# Nanobody variants against large ribosomal subunit protein bL17c

Target, large ribosomal subunit protein bL17c: MRHGNGLRKLNRTSEHRQAMLRNMMNSLITHEAIKTTLPKAKELRRVVEPMITLAKQSTVANRRLAFARLRDQDSVKKLFDELGPRYKTRPGGYTRILKMGFRVGDNAPMAFVELVDRPEPVAAAAVEEKTAS

Starting nanobody, numbered sequentially along the chain: AVQLQASGGGFVQPGGSLRLSCAASGFTSILNRMGWFRQAPGKEREFVSYIRLRSGTTYYEDSVKGRFTISRDNSKNTVYLQMNSLRAEDTATYYCAAIDDYGGTIIVRVYWGQGTQVTVSS

Here is the predicted structure of the unmutated complex.
């Protein structure tokens, strides 16, 4: 839809959409499993899987490109230090979308998005032993 | 921690039936859904069915409605998937899943069982 005022609204909508996608990418990288609507889950997969592919080569240029997209140094660090090496030999398909029914009220289709082949949490077991004071 | 033990897969002719079971241990009151997903070779893992453990409410992927029935036995911490009128396209590894969903947050925990193979062939 093209109107004179629509260019400003498209720019604000694009900025809002980019911020939403960035926030979801950072959440998925941090938590490795999140819930959202099914359309947002599909969009998230489209943008986050190239980021994981980028992270397979830990160069200064690639880290800078990842920061430009993610705007969060902790997410970039985890992406390159953990996720890139984790999926090095996988040709793609680093995420899984799980359909989980519909939200009450607006009947929006819901989904969980998770990273595949997540390692077992070793730190949680060690913390349980050491925090018994 | 939640552990899931899936069983009941096998070989069956088209039109046949199988019953899968999934026993959970380490289950807590915050675990609110259990269900089944499947993955055919070369394809992504896809949703089949889930049941809300408190209410018993069920949900099915359209391609299995009327043929598959999910049920639960809370006294045994077990869910079942009765699969009737099986077709070649139902051939897949079937995975039990348990979901820890804290309602108002975007964070979820999904626990996966080992897969059980279902093969539908002439």
């Amino acid at each position: 839809m093209r109107h004179g005022n629509g260019l400003r609204k498209l720019n604000r909508t694009s900025e809002h959409r980019q911020a939403m996608l960035r926030n979801m990418m950072n959440s998925l990288i941090t938590h490795e499993a999140i819930k959202t609507t099914l359309p947002k889950a599909k969009e998230l997969r489209r943008v986050v899987e190239p980021m994981i592919t980028l992270a397979k080569q830990s160069t200064v240029a690639n880290r800078r490109l990842a920061f430009a997209r993610l705007r969060d140094q902790d997410s970039v660090k985890k992406l390159f230090d953990e996720l890139g090496p984790r999926y090095k030999t996988r040709p793609g398909g680093y995420t899984r979308i799980l359909k989980m029914g519909f939200r009450v009220g607006d009947n929006a289709p819901m989904a969980f998005v998770e990273l595949v082949d997540r390692p077992e949490p070793v730190a949680a077991a060690a913390v349980e032993e050491k925090t018994a004071s | 921690a939640v552990q899931l033990q899936a069983s009941g897969g096998g070989f069956v002719q088209p039109g046949g039936s199988l019953r899968l079971s999934c026993a959970a241990s380490g289950f807590t009151s915050i675990l609110n859904r259990m269900g089944w997903f499947r993955q055919a070779p070369g394809k992504e893992r896809e949703f089949v069915s889930y049941i809300r453990l408190r209410s018993g409410t069920t949900y099915y992927e359209d391609s299995v409605k009327g043929r598959f029935t999910i049920s639960r036995d809370n006294s045994k911490n077990t869910v079942y998937l009765q699969m009737n009128s099986l077709r070649a396209e139902d051939t897949a590894t079937y995975y039990c899943a348990a979901i820890d969903d804290y309602g108002g947050t975007i964070i979820v925990r999904v626990y996966w069982g080992q897969g059980t193979q279902v093969t539908v062939s002439s």

Every structure and binding outcome described here is a computational prediction, and none is a measurement.

## Step 1: D100Y

With D100Y in CDR3, predicted binding is essentially unaffected. Neither side chain holds a steady contact with the target, although the binder's neighboring D101 gains some packing against target K35. The starting design remains the template, meaning the best design so far, on which the next replacement is made.

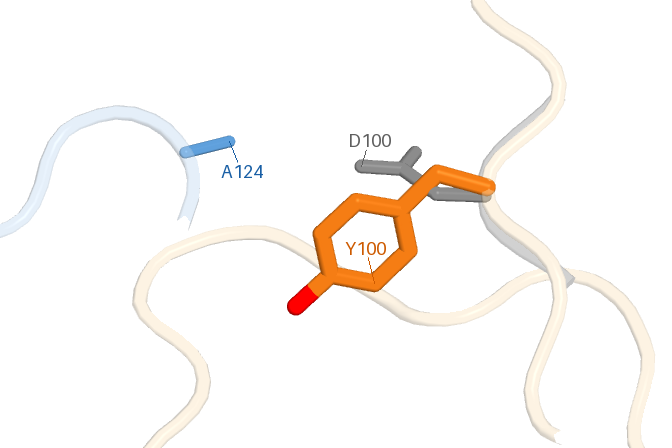
D100Y near target A124, with the old side chain in gray, the new one in orange and the target in blue. Each close-up shows one of several predicted models, with close polar atoms joined by dashes; a bond that most other predictions lack is treated as absent in the text.

## Step 2: D101W

In the modelled complex, the D101W variant binds more favorably than the template. This CDR3 aspartate forms a salt bridge with target K35, whereas tryptophan lies against target K35, M100, M110, A111 and F112. The broad indole ring probably buries enough nonpolar surface to outweigh the lost charge pair.

Elsewhere, binder Y102 gains a backbone hydrogen bond to target K35, and target F112 exchanges binder I99 for F37 and V110 as partners. Binder Y59 and V110 lose target G101 and L98, respectively. D101W is carried forward.

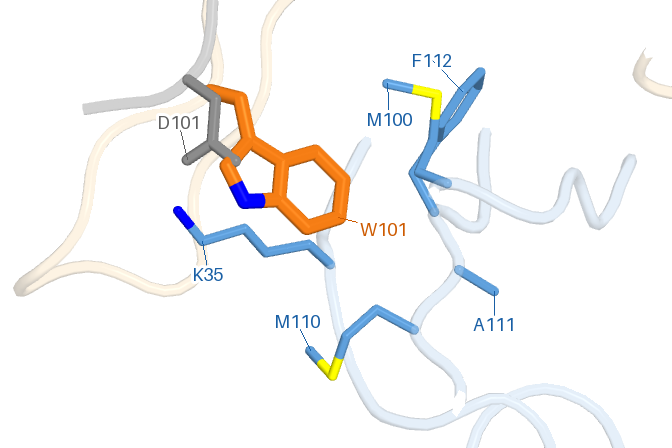
D101W with target K35, M100, M110, A111 and F112.

## Step 3: I107V

Bearing I107V in CDR3, the binder is predicted to hold the target with about the same strength. Both side chains rest on target H31, so the extra methyl group of isoleucine appears to add little. The template keeps I107.

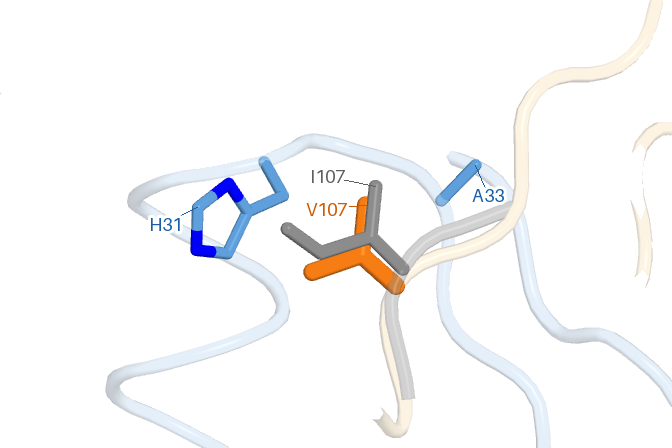
I107V beside target H31 and A33.

## Step 4: V110I

With V110I in CDR3, computed binding improves. Valine touches target F112 and makes a backbone hydrogen bond to target R118; isoleucine keeps only the F112 contact, and the binder settles into a different position.

Binder F47 now meets target M100, which I99 and W101 leave, while binder I99 takes over from F37 on target F112. The larger aliphatic side chain may fit this hydrophobic strand surface better, though its effect cannot be separated from the repacking. V110I joins D101W in the template.

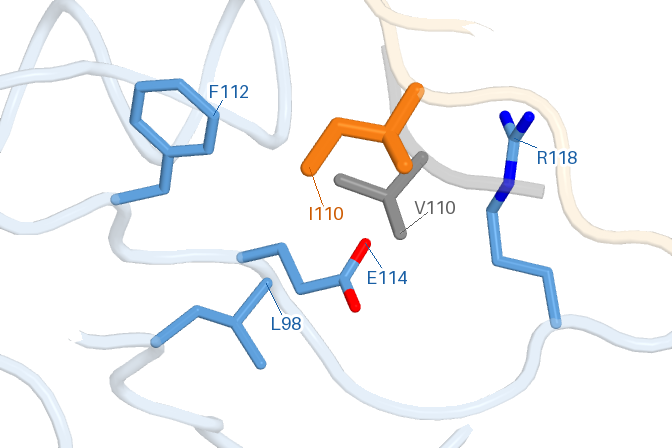
V110I with target L98, F112, E114 and R118.

## Step 5: D100Y alongside W101 and I110

Modelled on the current template, the D100Y variant binds far less favorably. The binder moves on the target, but neither residue at this CDR3 position has a stable partner, so the contacts do not explain the drop. The same replacement is neutral in step 1, which shows how much its effect depends on the surrounding sequence. The template is unchanged.

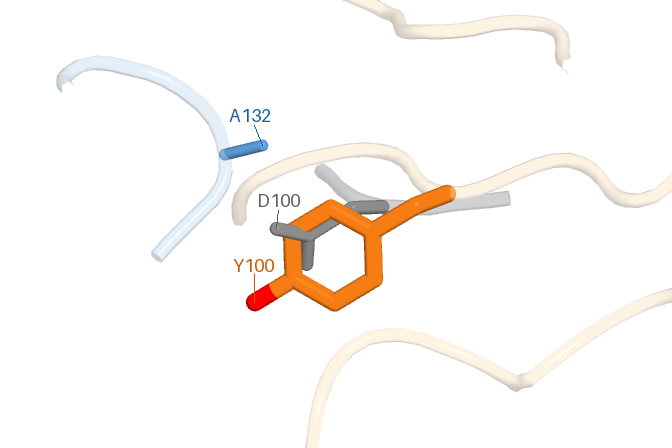
D100Y near target A132.

## Step 6: R109M

Carrying R109M in CDR3, the binder is expected to bind less strongly. Arginine only grazes target H31, and methionine makes no lasting contact. Losing the positive charge may matter, but so small a contact change does not establish a cause. R109 stays.

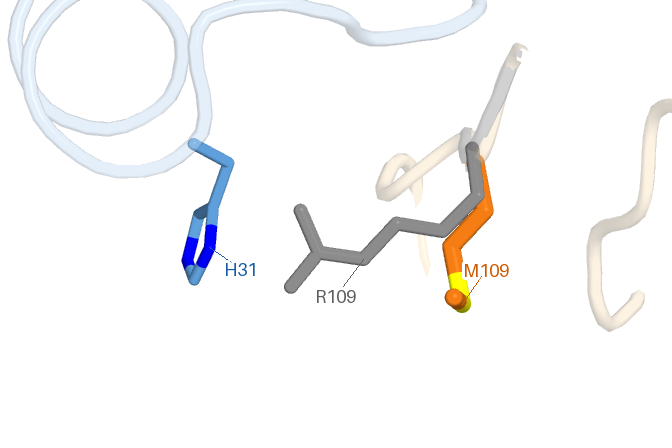
R109M beside target H31.

## Step 7: D100Y, W101E and G103P

With D100Y, W101E and G103P together in CDR3, predicted binding improves. In place of tryptophan's packing on target K35 and F112, glutamate forms a salt bridge with K35 while still touching F112. One methylene longer than the original aspartate, it seems able to serve both roles. Binder Y100 now brushes target T131 and A132, and position 103 has no steady contact either way, though proline may stiffen the loop.

The binder also repositions: its I110 gains target E114, its F47 leaves target M100, and its T105 loses a backbone hydrogen bond to target K35. No single replacement can take the credit, and all three enter the template.

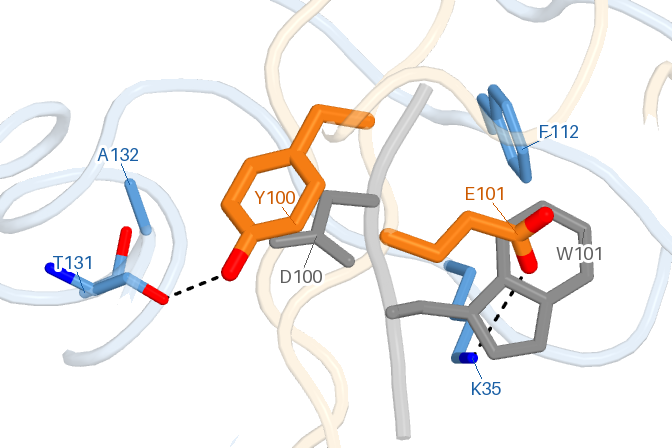
W101E and D100Y with target K35, F112, T131 and A132.

## Step 8: I110H

In the computed complex, the I110H variant binds far less favorably than the template. The CDR3 isoleucine sits against target F112 and E114, with a backbone hydrogen bond to target R118. Histidine keeps F112 and hydrogen bonds to E114, but loses the R118 bond.

As the binder shifts, its F37 leaves target M100, its E101 leaves target F112, and its E44 loses a salt bridge with target R45. A flat, polar ring apparently fits poorly where an aliphatic chain sits. I110 is retained.

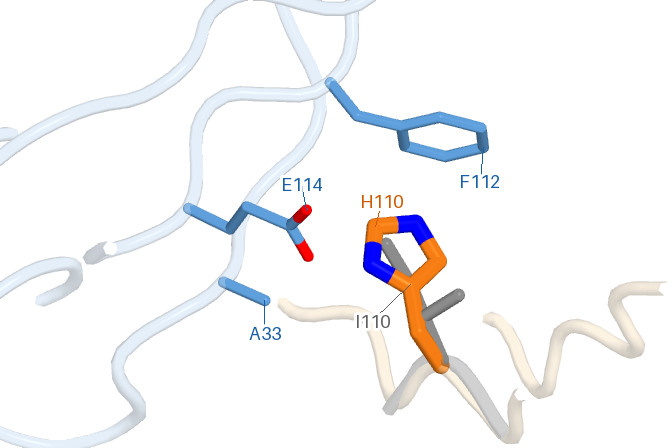
I110H with target A33, F112 and E114, the old binder laid onto the new pose.

## Step 9: Y102T

Bearing Y102T in CDR3, the binder is predicted to bind less strongly. Tyrosine leans on T131 in a target helix, while threonine finds no steady partner, probably because it is too short. The template keeps Y102.

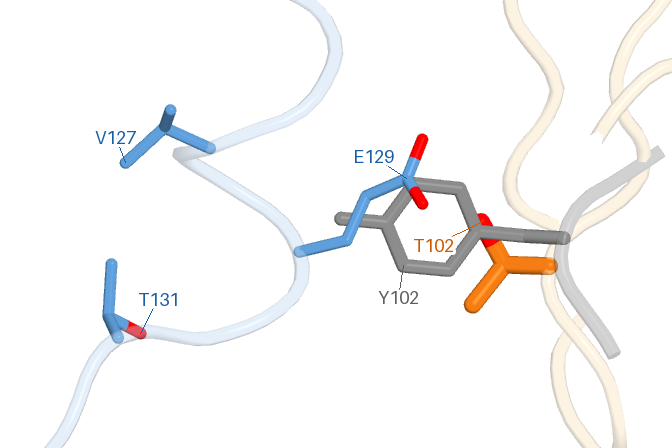
Y102T with target V127, E129 and T131.

## Step 10: Y100R, E101D and I106N

With the CDR3 replacements Y100R, E101D and I106N, modelled binding suffers. Arginine gives up tyrosine's light touch on target T131 and A132. Aspartate preserves the salt bridge with target K35 but no longer reaches target F112. Asparagine keeps isoleucine's contact with target I34 and its backbone bond to K35, adding packing on K35 and a hydrogen bond to target S27.

Meanwhile, binder R33 comes near the like charge of target K35, and binder I110 loses its backbone bond to target R118. The gains seem not to cover these costs, though no one replacement can be blamed. None is kept.

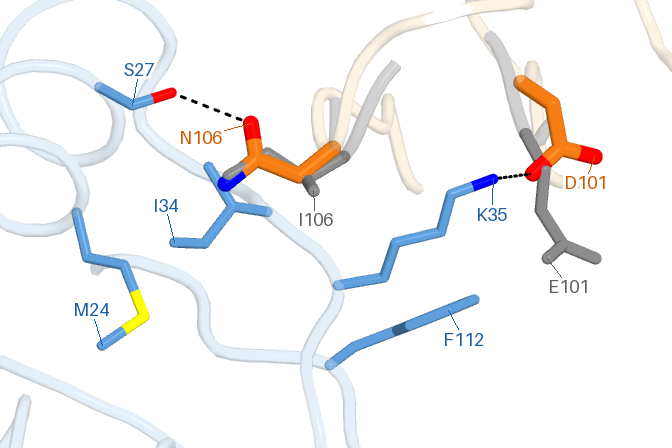
I106N and E101D with target M24, S27, I34, K35 and F112.

## Step 11: Y59R

In the predicted complex, the Y59R variant binds about as favorably as the template. This CDR2 tyrosine skims target G101, and arginine is similarly glancing against target G101 and F102, suggesting a peripheral position. Y59 stays.

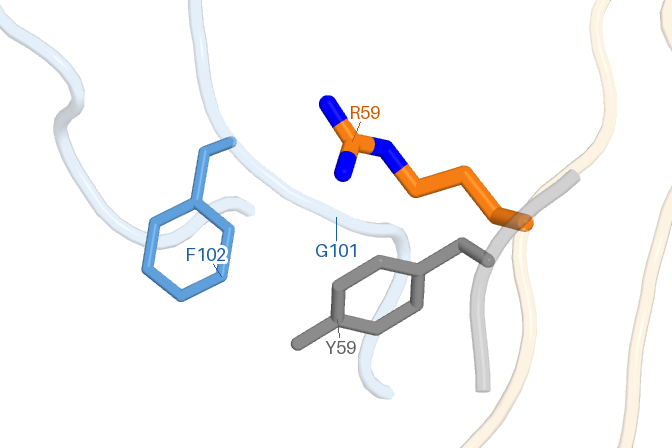
Y59R beside target G101 and F102.

## Step 12: I99L

Carrying I99L in CDR3, the binder has weaker computed binding. Both isomers contact target F112, so the contacts alone give no explanation. Isoleucine branches closer to the backbone, which may better support the local shape of the loop. The template keeps I99.

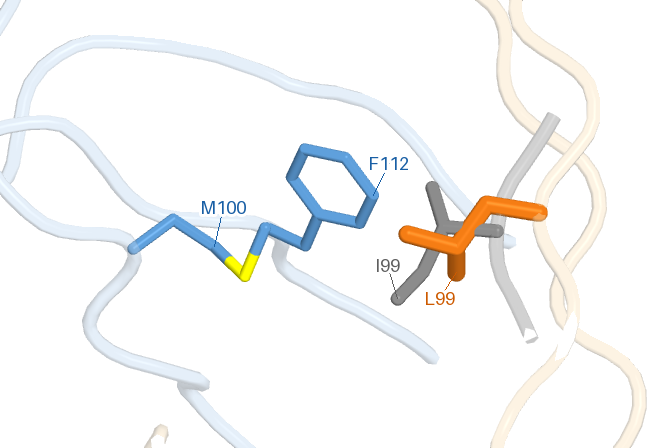
I99L with target M100 and F112.

## Step 13: Y102N

With Y102N, predicted binding suffers. Like threonine at this CDR3 position, asparagine loses the contact with target T131. Both results suggest that a small polar side chain cannot supply the reach and surface of the aromatic ring. Y102 is retained.

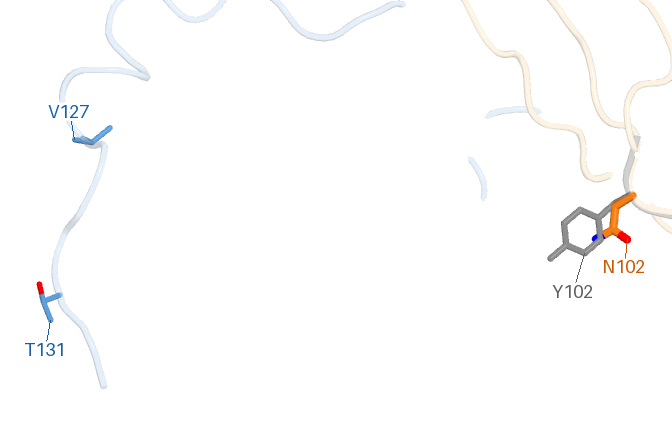
Y102N with target V127 and T131.

## Step 14: I110L

In the modelled complex, the I110L variant binds about as favorably as the template. Leucine preserves the packing on target F112 and E114 and the backbone bond to target R118. Set beside valine and histidine, this suggests that the CDR3 site prefers a larger aliphatic residue, with either branching pattern. The template keeps I110.

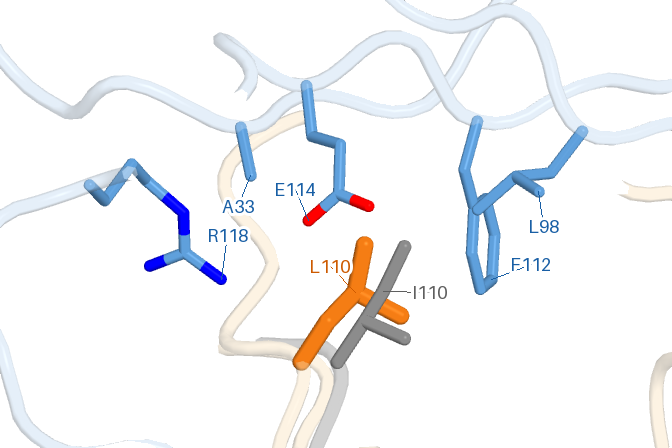
I110L with target A33, L98, F112, E114 and R118.

## Step 15: R33F, E101Y and R109K

Bearing R33F in CDR1 with E101Y and R109K in CDR3, the binder is expected to bind less strongly. Binder R33 lies against target M100 and hydrogen bonds to its backbone; phenylalanine does neither. Tyrosine touches target K35 but lacks glutamate's salt bridge and its contact with target F112.

Binder R109, though near the like charge of target R118, forms a salt bridge with target E128 in this template, whereas lysine only meets target P121. The binder also shifts. Losing three polar interactions plausibly explains the result, but their shares are unknown. The template is unchanged.

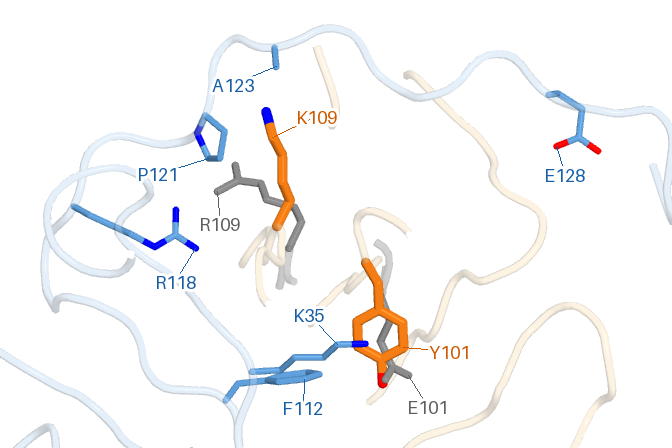
R109K and E101Y with target K35, F112, R118, P121 and E128.

## Step 16: F27L

With F27L in CDR1, computed binding is essentially unaffected. Neither residue steadily engages the target. Binder I110 loses its backbone hydrogen bond to target R118, which suggests that this bond is dispensable. F27 stays.

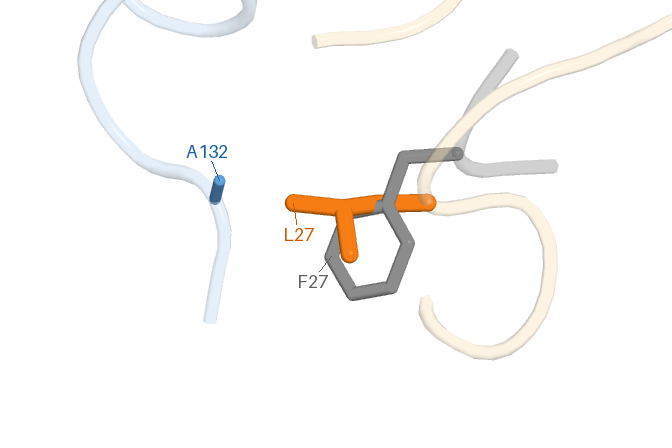
F27L near target A132.

## Step 17: E101V, V108L and R109K

In the predicted complex, the variant with E101V, V108L and R109K in CDR3 binds far less favorably than the template. Valine at 101 touches target K35 but loses the salt bridge and target F112, and lysine at 109 loses target E128. Leucine at 108 retains the backbone bond to target A33 and the packing on target A33, I34, K35 and F112.

The binder moves, its I106 gaining packing on target K35 and its I110 leaving target F112. The two lost salt bridges may be responsible, as may crowding by leucine. None of the three replacements is kept.

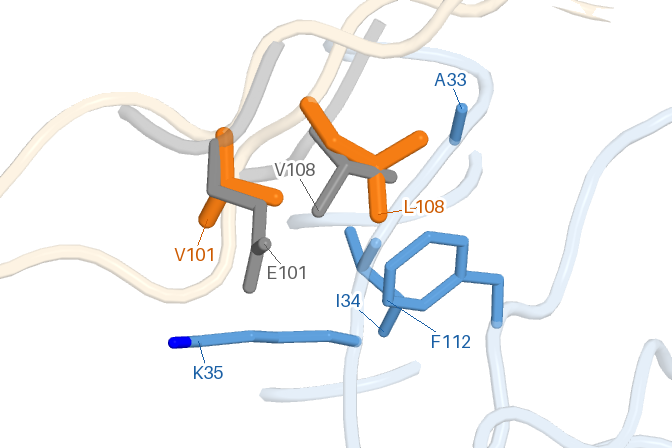
V108L and E101V with target A33, I34, K35 and F112.

## The final design and what the target favors

The best design is the template from step 7. It differs from the start by D100Y, D101E, G103P and V110I, and is predicted to bind far better, with a confidently modelled interface.

Final sequence: AVQLQASGGGFVQPGGSLRLSCAASGFTSILNRMGWFRQAPGKEREFVSYIRLRSGTTYYEDSVKGRFTISRDNSKNTVYLQMNSLRAEDTATYYCAAIYEYPGTIIVRIYWGQGTQVTVSS

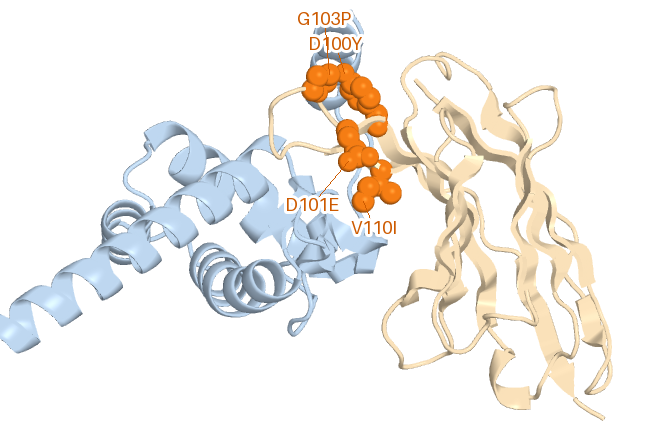
The whole final complex, with the target in pale blue, the binder in pale orange and side chains that differ from the start as orange spheres.

The predictions favor a CDR3 that pairs with a target strand, through backbone bonds from binder I106 and V108 to target K35 and A33, and that surrounds target F112 with binder I99, E101, V108 and I110. Binder R33, F37, Y50 and W112 cover the adjoining surface at target L98, M100 and E114.

On the binder, the models prefer isoleucine or leucine at 110, isoleucine over leucine at 99, tyrosine at 102 and arginine at 109. Position 101 appears to do best when it reaches both target K35 and F112, as tryptophan does and as glutamate does alongside Y100 and P103. Binder positions 27, 59 and 107 tolerate the replacements tried.

The predictions argue against histidine at 110, small polar residues at 102, methionine at 109, and combinations that give up the salt bridges to target K35 and E128. They support Y100 only in context: it belongs to the best design, yet is strongly disfavored when added alone to a binder with W101 and I110.